# Substitutions in an antibody Fv directed at redox-active disulfide protein 2

Target, redox-active disulfide protein 2 from Halobacteria (possibly a single domain): MKITVYADCRKCARLKETTEAVVEELGVDADVTEESDMTKLAEKGVMSPPGLEIDGEIVHNGTTPPADHIESILTDHAES

Starting Fv, numbered sequentially along each chain: VH: QVQLVQSGAEVKKPGASVKVSCKASGYTFAKYFLHWVRQAPGQGLEWMGYIYPKNDRIKYNEKFRGKATMTSDTSASTAYMELSSLRSDDTAVYYCARLDMYLTSLDYWGQGTTVTVSS VL: DIVMTQSPSTLSASVGDRVTITCKASQDIDDNLAWYQQKPGKAPKLLISDADTLQSGVPSRFSGSGSGTEFTLTISSLQPDDFATYFCQQTANNPVTFGQGTKLEIK

This is the structural model for those sequences.
């Protein structure tokens, strides 16, 4: 599972850190990285950072979700 | 300095089409979303959609799908919006505006293009 | 669609007054809210981004606050130049939506 976090500087570390914590709690084997070039998010048709990408698909954007929301997102992705 | 200059006012009859242009300068046109917003006389602002010129990715407000067609010419730093099958309730001022993703806001606006549809 | 509801629709105030305009979102938009000023015959002008970030060149008497679903624009000491219509806007979700506008009348 490859996870990319797209966020501006003031949100980047928090969203990445929260996502890493949820991945560890769930025991999912995932590679979590961050992308600071927002034009990469824009190329995927998303205009409102932050963005959360799992295996090439944008699964969330526009708000900074709490840990339990991220957990739901990861769980839903793993079932598909 | 960032500037968006739109084409001039248009008077059209019902059933016609119109194409509004928005020429950008002072920034890298391809790297910013370009939005279209309309304002009917005496009314508020209504979002019509955007284009991302680098890859021509477009999102329409569903209200305007089939009415509006957005395109861009990156070599001319110009965005276009064509309105088809014009009706009197298409009478409005049409704005182009640049979105800054870091502000998540429309930071620069064109001067507006008045489109009047009358019999 | 996220509905943005502004209040009041029209506001009359005197020069020097403190004025507050409210914008409510129908769902949580975090801080993804902008405020615009529009004068008759002119394009909107961005005043505030991310709910509380003042744009360069905007007078410091303007301020914004809020997060989630409730937001305010405040003018601490109203000036004659502040006569305009004010719009809030969310960009958290498509379609992008604006509040209906607040017409600020000086008197």
């Amino acid at each position: 599972m490859k996870i990319t976090v797209y966020a501006d500087c003031r949100k980047c570390a928090r969203l990445k850190e929260t996502t890493e914590a949820v991945v560890e709690e769930l025991g999912v084997d995932a590679d979590v990285t961050e992308e600071s070039d927002m034009t990469k998010l824009a190329e995927k048709g998303v205009m409102s950072p932050p963005g959360l990408e799992i295996d090439g698909e944008i699964v969330h954007n526009g708000t900074t979700p709490p840990a339990d929301h991220i957990e739901s997102i990861l769980t839903d992705h793993a079932e598909s | 300095q960032v500037q968006l200059v739109q084409s001039g006012a248009e008077v059209k009859k019902p059933g016609a089409s119109v194409k509004v242009s928005c020429k950008a300068s002072g920034y890298t046109f391809a790297k910013y979303f370009l939005h279209w917003v309309r304002q009917a006389p005496g009314q508020g602002l209504e979002w019509m959609g955007y284009i991302y010129p680098k890859n021509d990715r477009i999102k329409y407000n569903e209200k305007f799908r089939g009415k509006a067609t957005m395109t861009s010419d990156t070599s001319a730093s110009t965005a276009y919006m064509e309105l088809s099958s014009l009706r009197s309730d298409d009478t409005a001022v049409y704005y182009c505006a640049r979105l800054d993703m870091y502000l998540t806001s429309l930071d620069y606006w064109g001067q507006g293009t008045t489109v009047t549809v009358s019999s | 669609d996220i509905v943005m509801t502004q209040s009041p629709s029209t506001l009359s105030a005197s020069v020097g007054d403190r004025v507050t305009i409210t914008c409510k979102a129908s769902q949580d938009i975090d801080d993804n809210l902008a405020w615009y000023q529009q004068k008759p015959g002119k394009a909107p002008k961005l005043l505030i981004s991310d709910a509380d970030t003042l744009q360069s060149g905007v007078p410091s008497r303007f301020s914004g606050s809020g997060s989630g679903t409730e937001f305010t624009l405040t003018i601490s000491s109203l000036q004659p130049d502040d006569f305009a219509t004010y719009f809030c806007q969310q960009t958290a979700n498509n379609p992008v939506t604006f509040g209906q506008g607040t017409k600020l009348e000086i008197k």

The target site comprises a helical stretch from Met38 to Lys44, the following loop from Gly45 to Pro49, and loops around Lys11 and Gly62. The heavy chain covers the helix and, with light-chain Val96, surrounds target Met47. The light chain also makes polar contacts with the other loops. All structures and outcomes here are computed, not measured, and real binding may differ.

## Heavy-chain F33W/M101F

The F33W/M101F mutant looks like a large step backward in predicted binding. In the starting design, heavy-chain Phe33 and Met101 both lie against target Ala42 and Met47. The mutant cannot be placed reliably, so crowding by the bulkier side chains is only a possible explanation.

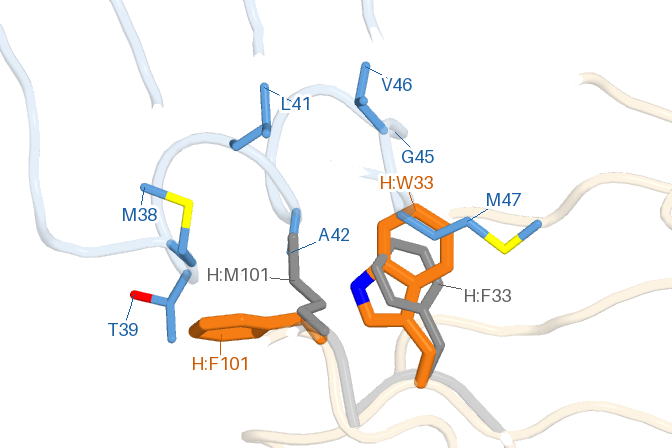
Heavy-chain F33W/M101F laid onto the earlier pose near target Ala42 and Met47, with old side chains gray, new ones orange and target residues blue. Dashes in these pictures mark polar contacts in a single prediction; a bond that most other predictions lack is treated as absent in the text.

## Light-chain D30S/D50E

D30S/D50E is predicted to be a neutral change and is not kept. Light-chain Asp30 rests on target Thr63, which serine only grazes. Light-chain Asp50 forms a salt bridge with target Arg10, whereas glutamate merely brushes Lys11. Neither original contact appears essential.

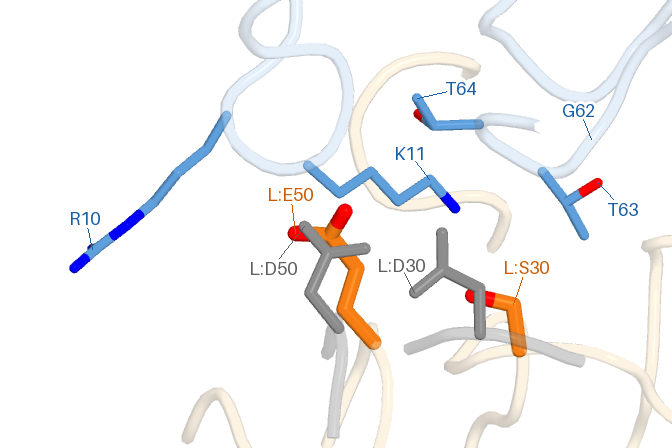
Light-chain D30S/D50E near target Arg10, Lys11 and Thr63.

## Heavy-chain A30T/L103T

For this binder, A30T/L103T helps predicted binding, and the mutant becomes the working design. Neither position holds a steady target contact before or after. Heavy-chain Phe33 gains contact with target Gly45, but the contacts do not clearly explain the improvement.

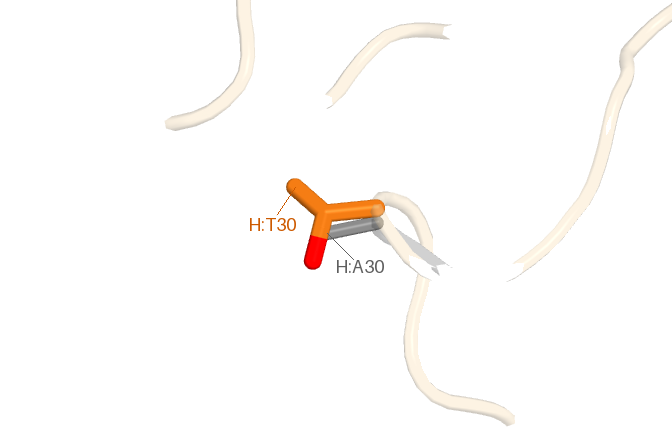
Heavy-chain A30T, with no target residue close enough to draw.

## Heavy-chain Y52D/R57K and light-chain A92T

Set against the working design, Y52D/R57K/A92T is far inferior in computed binding. Heavy-chain Tyr52 originally covers target Ala42 and Glu43, heavy-chain Arg57 hydrogen-bonds to the Glu43 backbone, and light-chain Ala92 is peripheral. No dependable pose emerges for the mutant. An aspartate beside target Glu43 could be repelled, although its effect is not isolated.

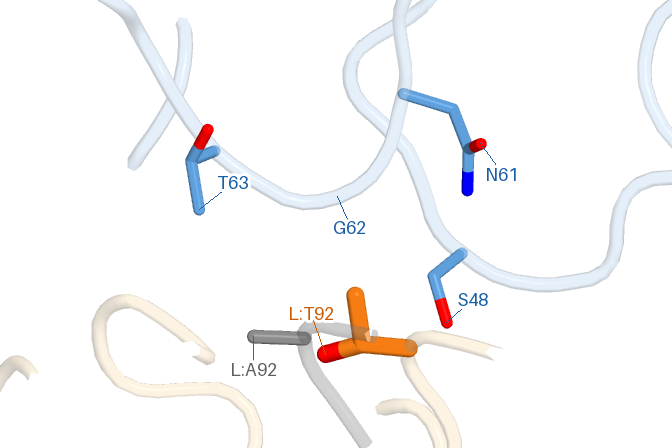
Light-chain A92T near target Ser48, Asn61, Gly62 and Thr63.

## Heavy-chain T28D/N55F

The T28D/N55F mutant looks like a step backward in the prediction. Heavy-chain position 28 has no steady target contact in either form. Heavy-chain Asn55 hydrogen-bonds to the backbone of target Glu43, whereas phenylalanine, lacking a polar group, only leans on that residue. Heavy-chain Tyr52 and Lys54 also stop packing against it.

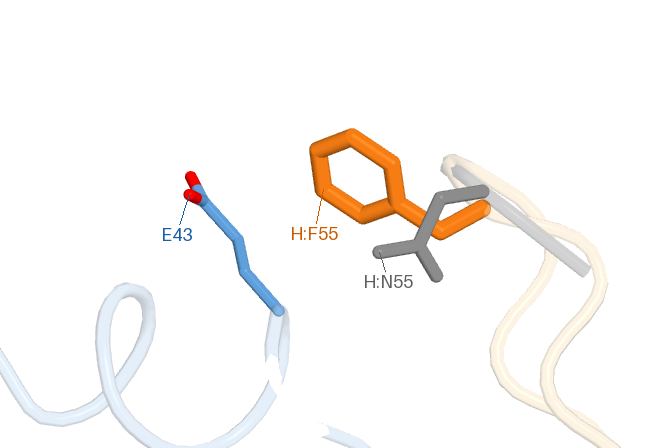
Heavy-chain N55F beside target Glu43.

## Heavy-chain L99W and light-chain D30H

L99W/D30H is predicted to be a better binder, and both substitutions are carried forward. Heavy-chain Trp99 keeps leucine's contact with target Met47 and adds a hydrogen bond to its backbone. An indole offers both a broad nonpolar face and an NH donor, which plausibly suits this loop. Light-chain His30 stays against target Thr63 but loses aspartate's hydrogen bond to the Thr64 backbone. The gain belongs to the pair.

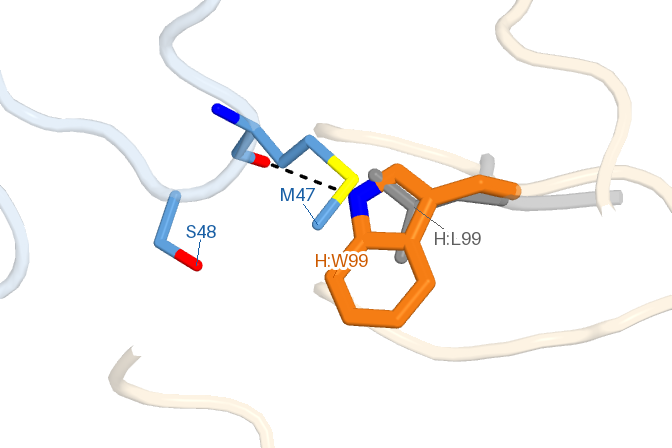
Heavy-chain L99W beside target Met47 and Ser48.

## Light-chain N94Y/V96I

N94Y/V96I severely hinders modelled binding. Light-chain Asn94 hardly reaches target Met47, while tyrosine presses against it and hydrogen-bonds to the Gly45 backbone. Light-chain Ile96 retains valine's contact with target Met47. These contacts do not explain the loss, though two larger side chains may overfill the space.

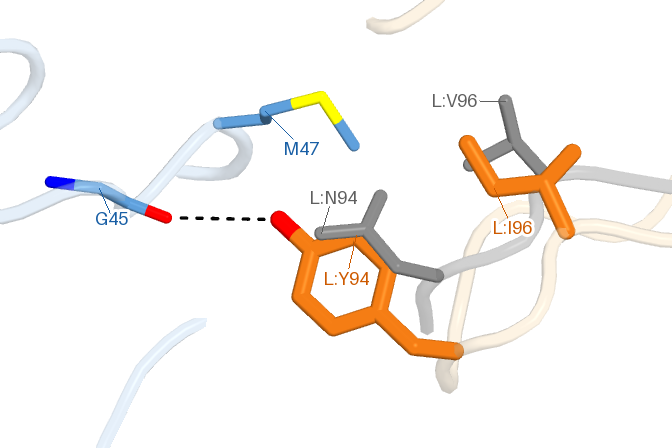
Light-chain N94Y/V96I near target Gly45 and Met47.

## Heavy-chain D100E/M101W

Compared with the working design, D100E/M101W has much poorer predicted binding. Neither acid at heavy-chain position 100 steadily touches the target. Heavy-chain Trp101 keeps most of methionine's partners, exchanging target Leu41 for Met38, but the pose shifts and heavy-chain His35 loses target Met47. A rigid ring may fit between helix and loop less readily than flexible methionine.

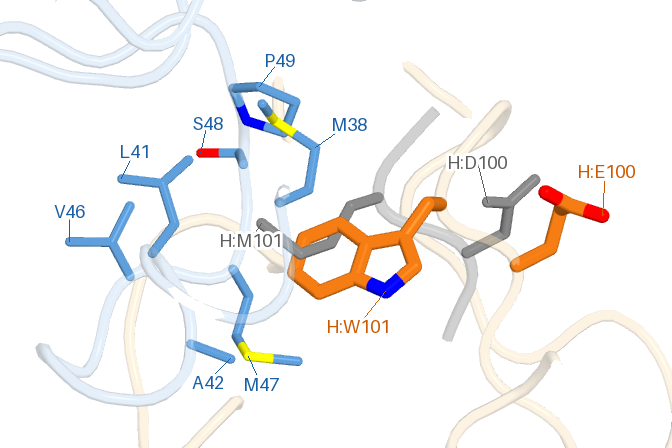
Heavy-chain D100E/M101W near target Met38, Leu41, Met47 and Pro49.

## Heavy-chain Y52L/W99L and light-chain N32R

The Y52L/W99L/N32R mutant looks like a major setback in computed binding. Heavy-chain Leu52 keeps target Ala42 and Glu43 but lacks tyrosine's reach to Thr39. Heavy-chain Leu99 gives up the hydrogen bond to the target Met47 backbone. Light-chain position 32 switches its hydrogen bond from target Lys11 to the Gly62 backbone. Losing the aromatic residues may matter, but the effects cannot be separated.

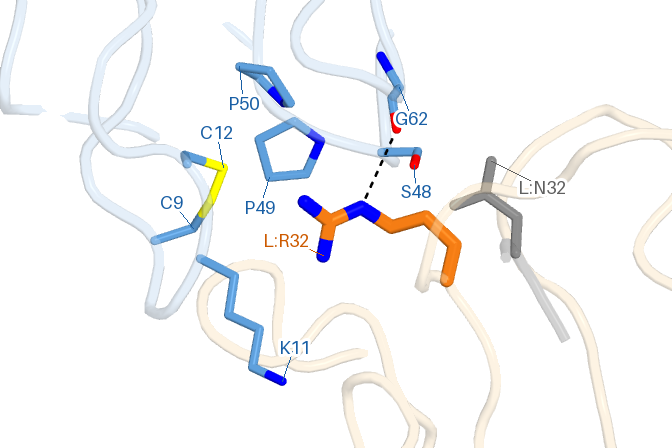
Light-chain N32R near target Lys11, Ser48 and Gly62.

## Heavy-chain T104P and light-chain N32K/A92S

T104P/N32K/A92S is expected to bind better and becomes the working design. Heavy-chain Pro104 sits against target Ser48, as threonine does, and may stiffen CDR-H3. Light-chain Lys32 trades asparagine's hydrogen bond to target Lys11 for one to the Gly62 backbone, and light-chain Ser92 has no steady contact. Heavy-chain Tyr102 moves from target Arg10 onto Met38 and Pro49. No single substitution can be credited.

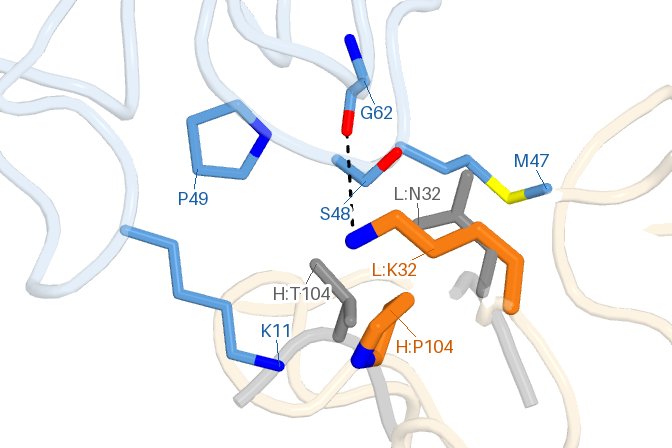
Heavy-chain T104P and light-chain N32K near target Lys11, Ser48 and Gly62.

## Heavy-chain F33V/N55Y

For this binder, F33V/N55Y greatly weakens predicted binding. Heavy-chain Phe33 spans target Ala42 and Gly45 to Met47, whereas valine meets only Thr39 in a shifted pose. Heavy-chain Tyr55 hydrogen-bonds to target Asp37 instead of the Glu43 backbone. The original residues probably help align the Fv on the end of the helix.

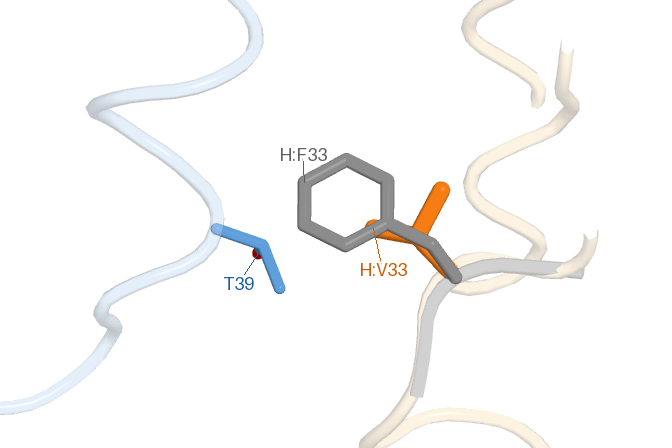
Heavy-chain F33V near target Thr39, with the old binder laid onto the new pose.

## Heavy-chain K54R/M101N and light-chain V96L

Against the working design, K54R/M101N/V96L is far inferior in modelled binding, and the pose shifts. Heavy-chain Arg54 loses lysine's salt bridge to target Glu43 and hydrogen bond to Thr39. Heavy-chain Asn101 keeps target Met38 and bonds to the Asp8 backbone, but leaves Ala42, Met47 and Pro49, a nonpolar patch likely to suit an amide poorly. Light-chain Leu96 still touches target Met47.

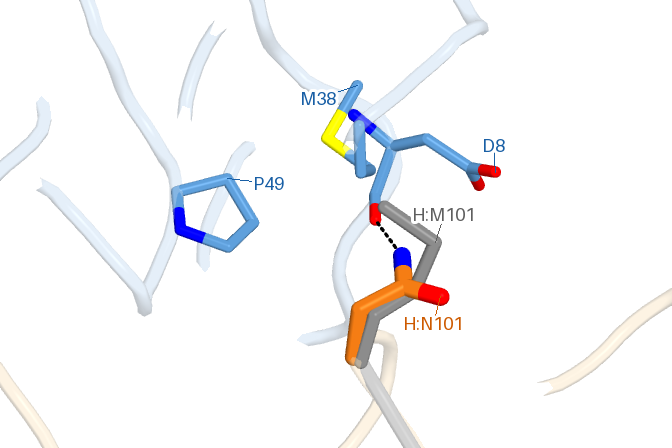
Heavy-chain M101N near target Asp8, Met38 and Pro49, with the old binder laid onto the new pose.

## Heavy-chain Y52L and light-chain H30D

The Y52L/H30D mutant looks like a loss in predicted binding. Heavy-chain Leu52 retains target Ala42 but loses Glu43, against which heavy-chain Asn55 and Arg57 also cease to pack. Light-chain Asp30 restores the hydrogen bond to the target Thr64 backbone, apparently without offsetting the reduced coverage of the helix.

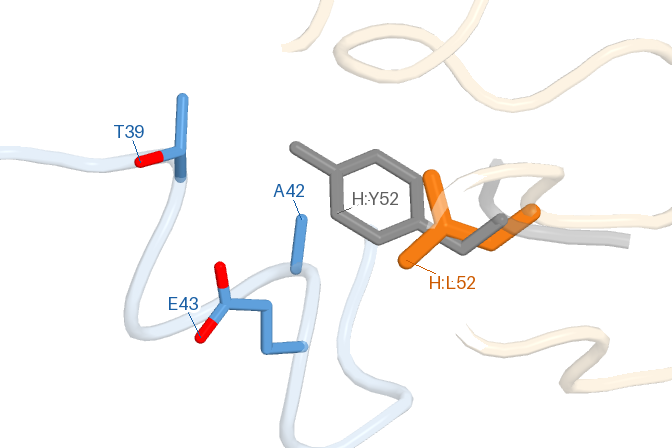
Heavy-chain Y52L near target Thr39, Ala42 and Glu43.

## Light-chain K32Q/V96I

K32Q/V96I is computed to be about neutral and is not adopted. Light-chain Gln32 preserves lysine's hydrogen bond to the target Gly62 backbone, suggesting that positive charge is dispensable here. Light-chain Ile96 remains against target Met47. Its apparent tolerance points toward Tyr94 as the liability in light-chain N94Y/V96I, without proving it.

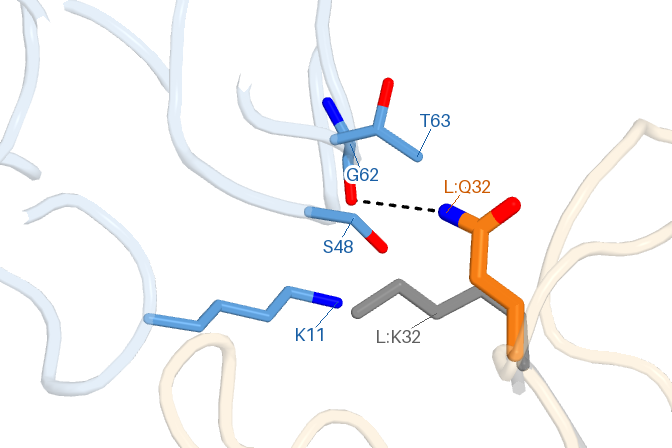
Light-chain K32Q near target Lys11, Gly62 and Thr63.

## Heavy-chain Y52L/W99L/Y102R

Y52L/W99L/Y102R sharply hinders predicted binding. Heavy-chain Leu52 keeps tyrosine's partners here, but Leu99 again forfeits the bond to the target Met47 backbone. Heavy-chain Arg102 retains target Cys9 while losing Met38 and Pro49, and heavy-chain Phe33 parts from target Val46 and Met47. Together, the substitutions appear to loosen the nonpolar center of the interface.

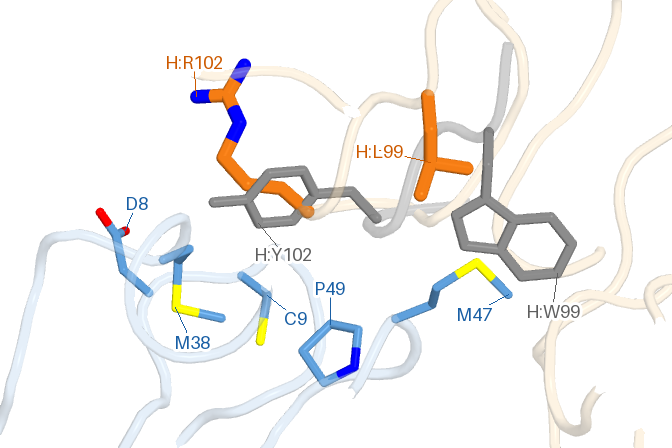
Heavy-chain W99L/Y102R near target Cys9, Met38, Met47 and Pro49.

## Heavy-chain N55R and light-chain V96M

Set beside the working design, N55R/V96M is far inferior in expected binding. Heavy-chain Arg55 replaces asparagine's hydrogen bond to the target Glu43 backbone with a salt bridge to its side chain. Light-chain Met96 maintains contact with target Met47, but heavy-chain Tyr50 and Lys54 lose their hydrogen bonds to target Gly45 and Thr39, respectively. The new charge pair seemingly cannot compensate.

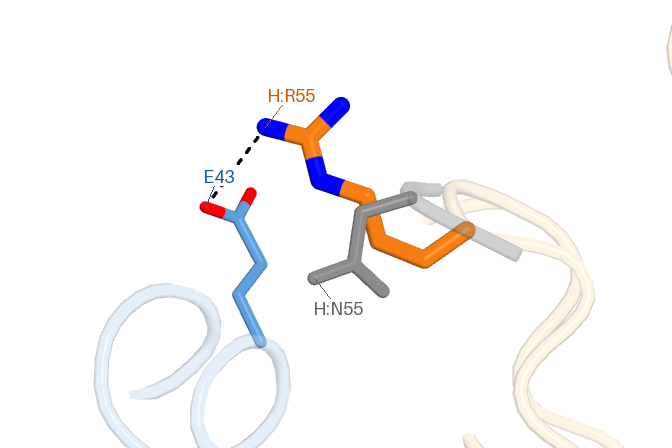
Heavy-chain N55R beside target Glu43.

## The final design and what the target favors

The best design overall is: VH: QVQLVQSGAEVKKPGASVKVSCKASGYTFTKYFLHWVRQAPGQGLEWMGYIYPKNDRIKYNEKFRGKATMTSDTSASTAYMELSSLRSDDTAVYYCARWDMYTPSLDYWGQGTTVTVSS VL: DIVMTQSPSTLSASVGDRVTITCKASQDIHDKLAWYQQKPGKAPKLLISDADTLQSGVPSRFSGSGSGTEFTLTISSLQPDDFATYFCQQTSNNPVTFGQGTKLEIK

It carries heavy-chain A30T/L99W/L103T/T104P and light-chain D30H/N32K/A92S. Its predicted binding is far better than that of the starting design, with moderate confidence in the modelled interface.

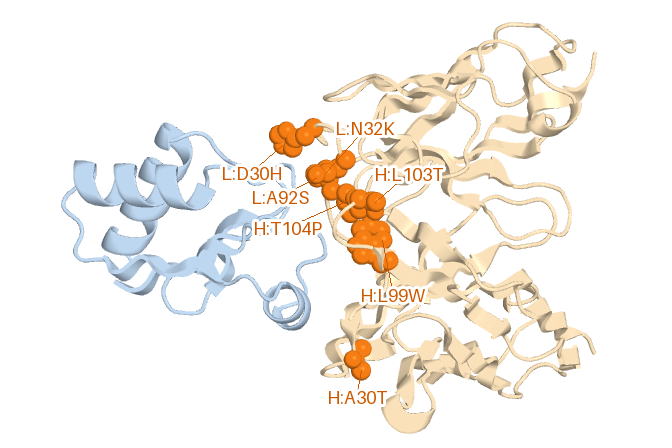
The final complex, with the target pale blue, the binder pale orange and side chains that differ from the start as orange spheres.

The predictions favor a close nonpolar fit around target Met47, supplied by heavy-chain Phe33, His35, Tyr50, Trp99 and a flexible Met101, with valine or isoleucine at light-chain position 96. Heavy-chain Tyr102 and Pro104 extend this surface over target Met38, Ser48 and Pro49.

They also favor side chains that hydrogen-bond to the target backbone: heavy-chain Trp99 to Met47, Tyr50 to Gly45, Asn55 and Arg57 to Glu43, and light-chain Lys32 or Gln32 to Gly62. On the helix, target Glu43 pairs well with an aromatic at heavy-chain position 52 and lysine at 54.

The predictions disfavor mutants that put rings or asparagine at heavy-chain position 101, resize heavy-chain Phe33, enlarge heavy-chain Asn55 or light-chain Asn94, or remove the heavy-chain aromatics at 52, 99 and 102. Because every mutant combines substitutions, these preferences at individual positions remain inferences.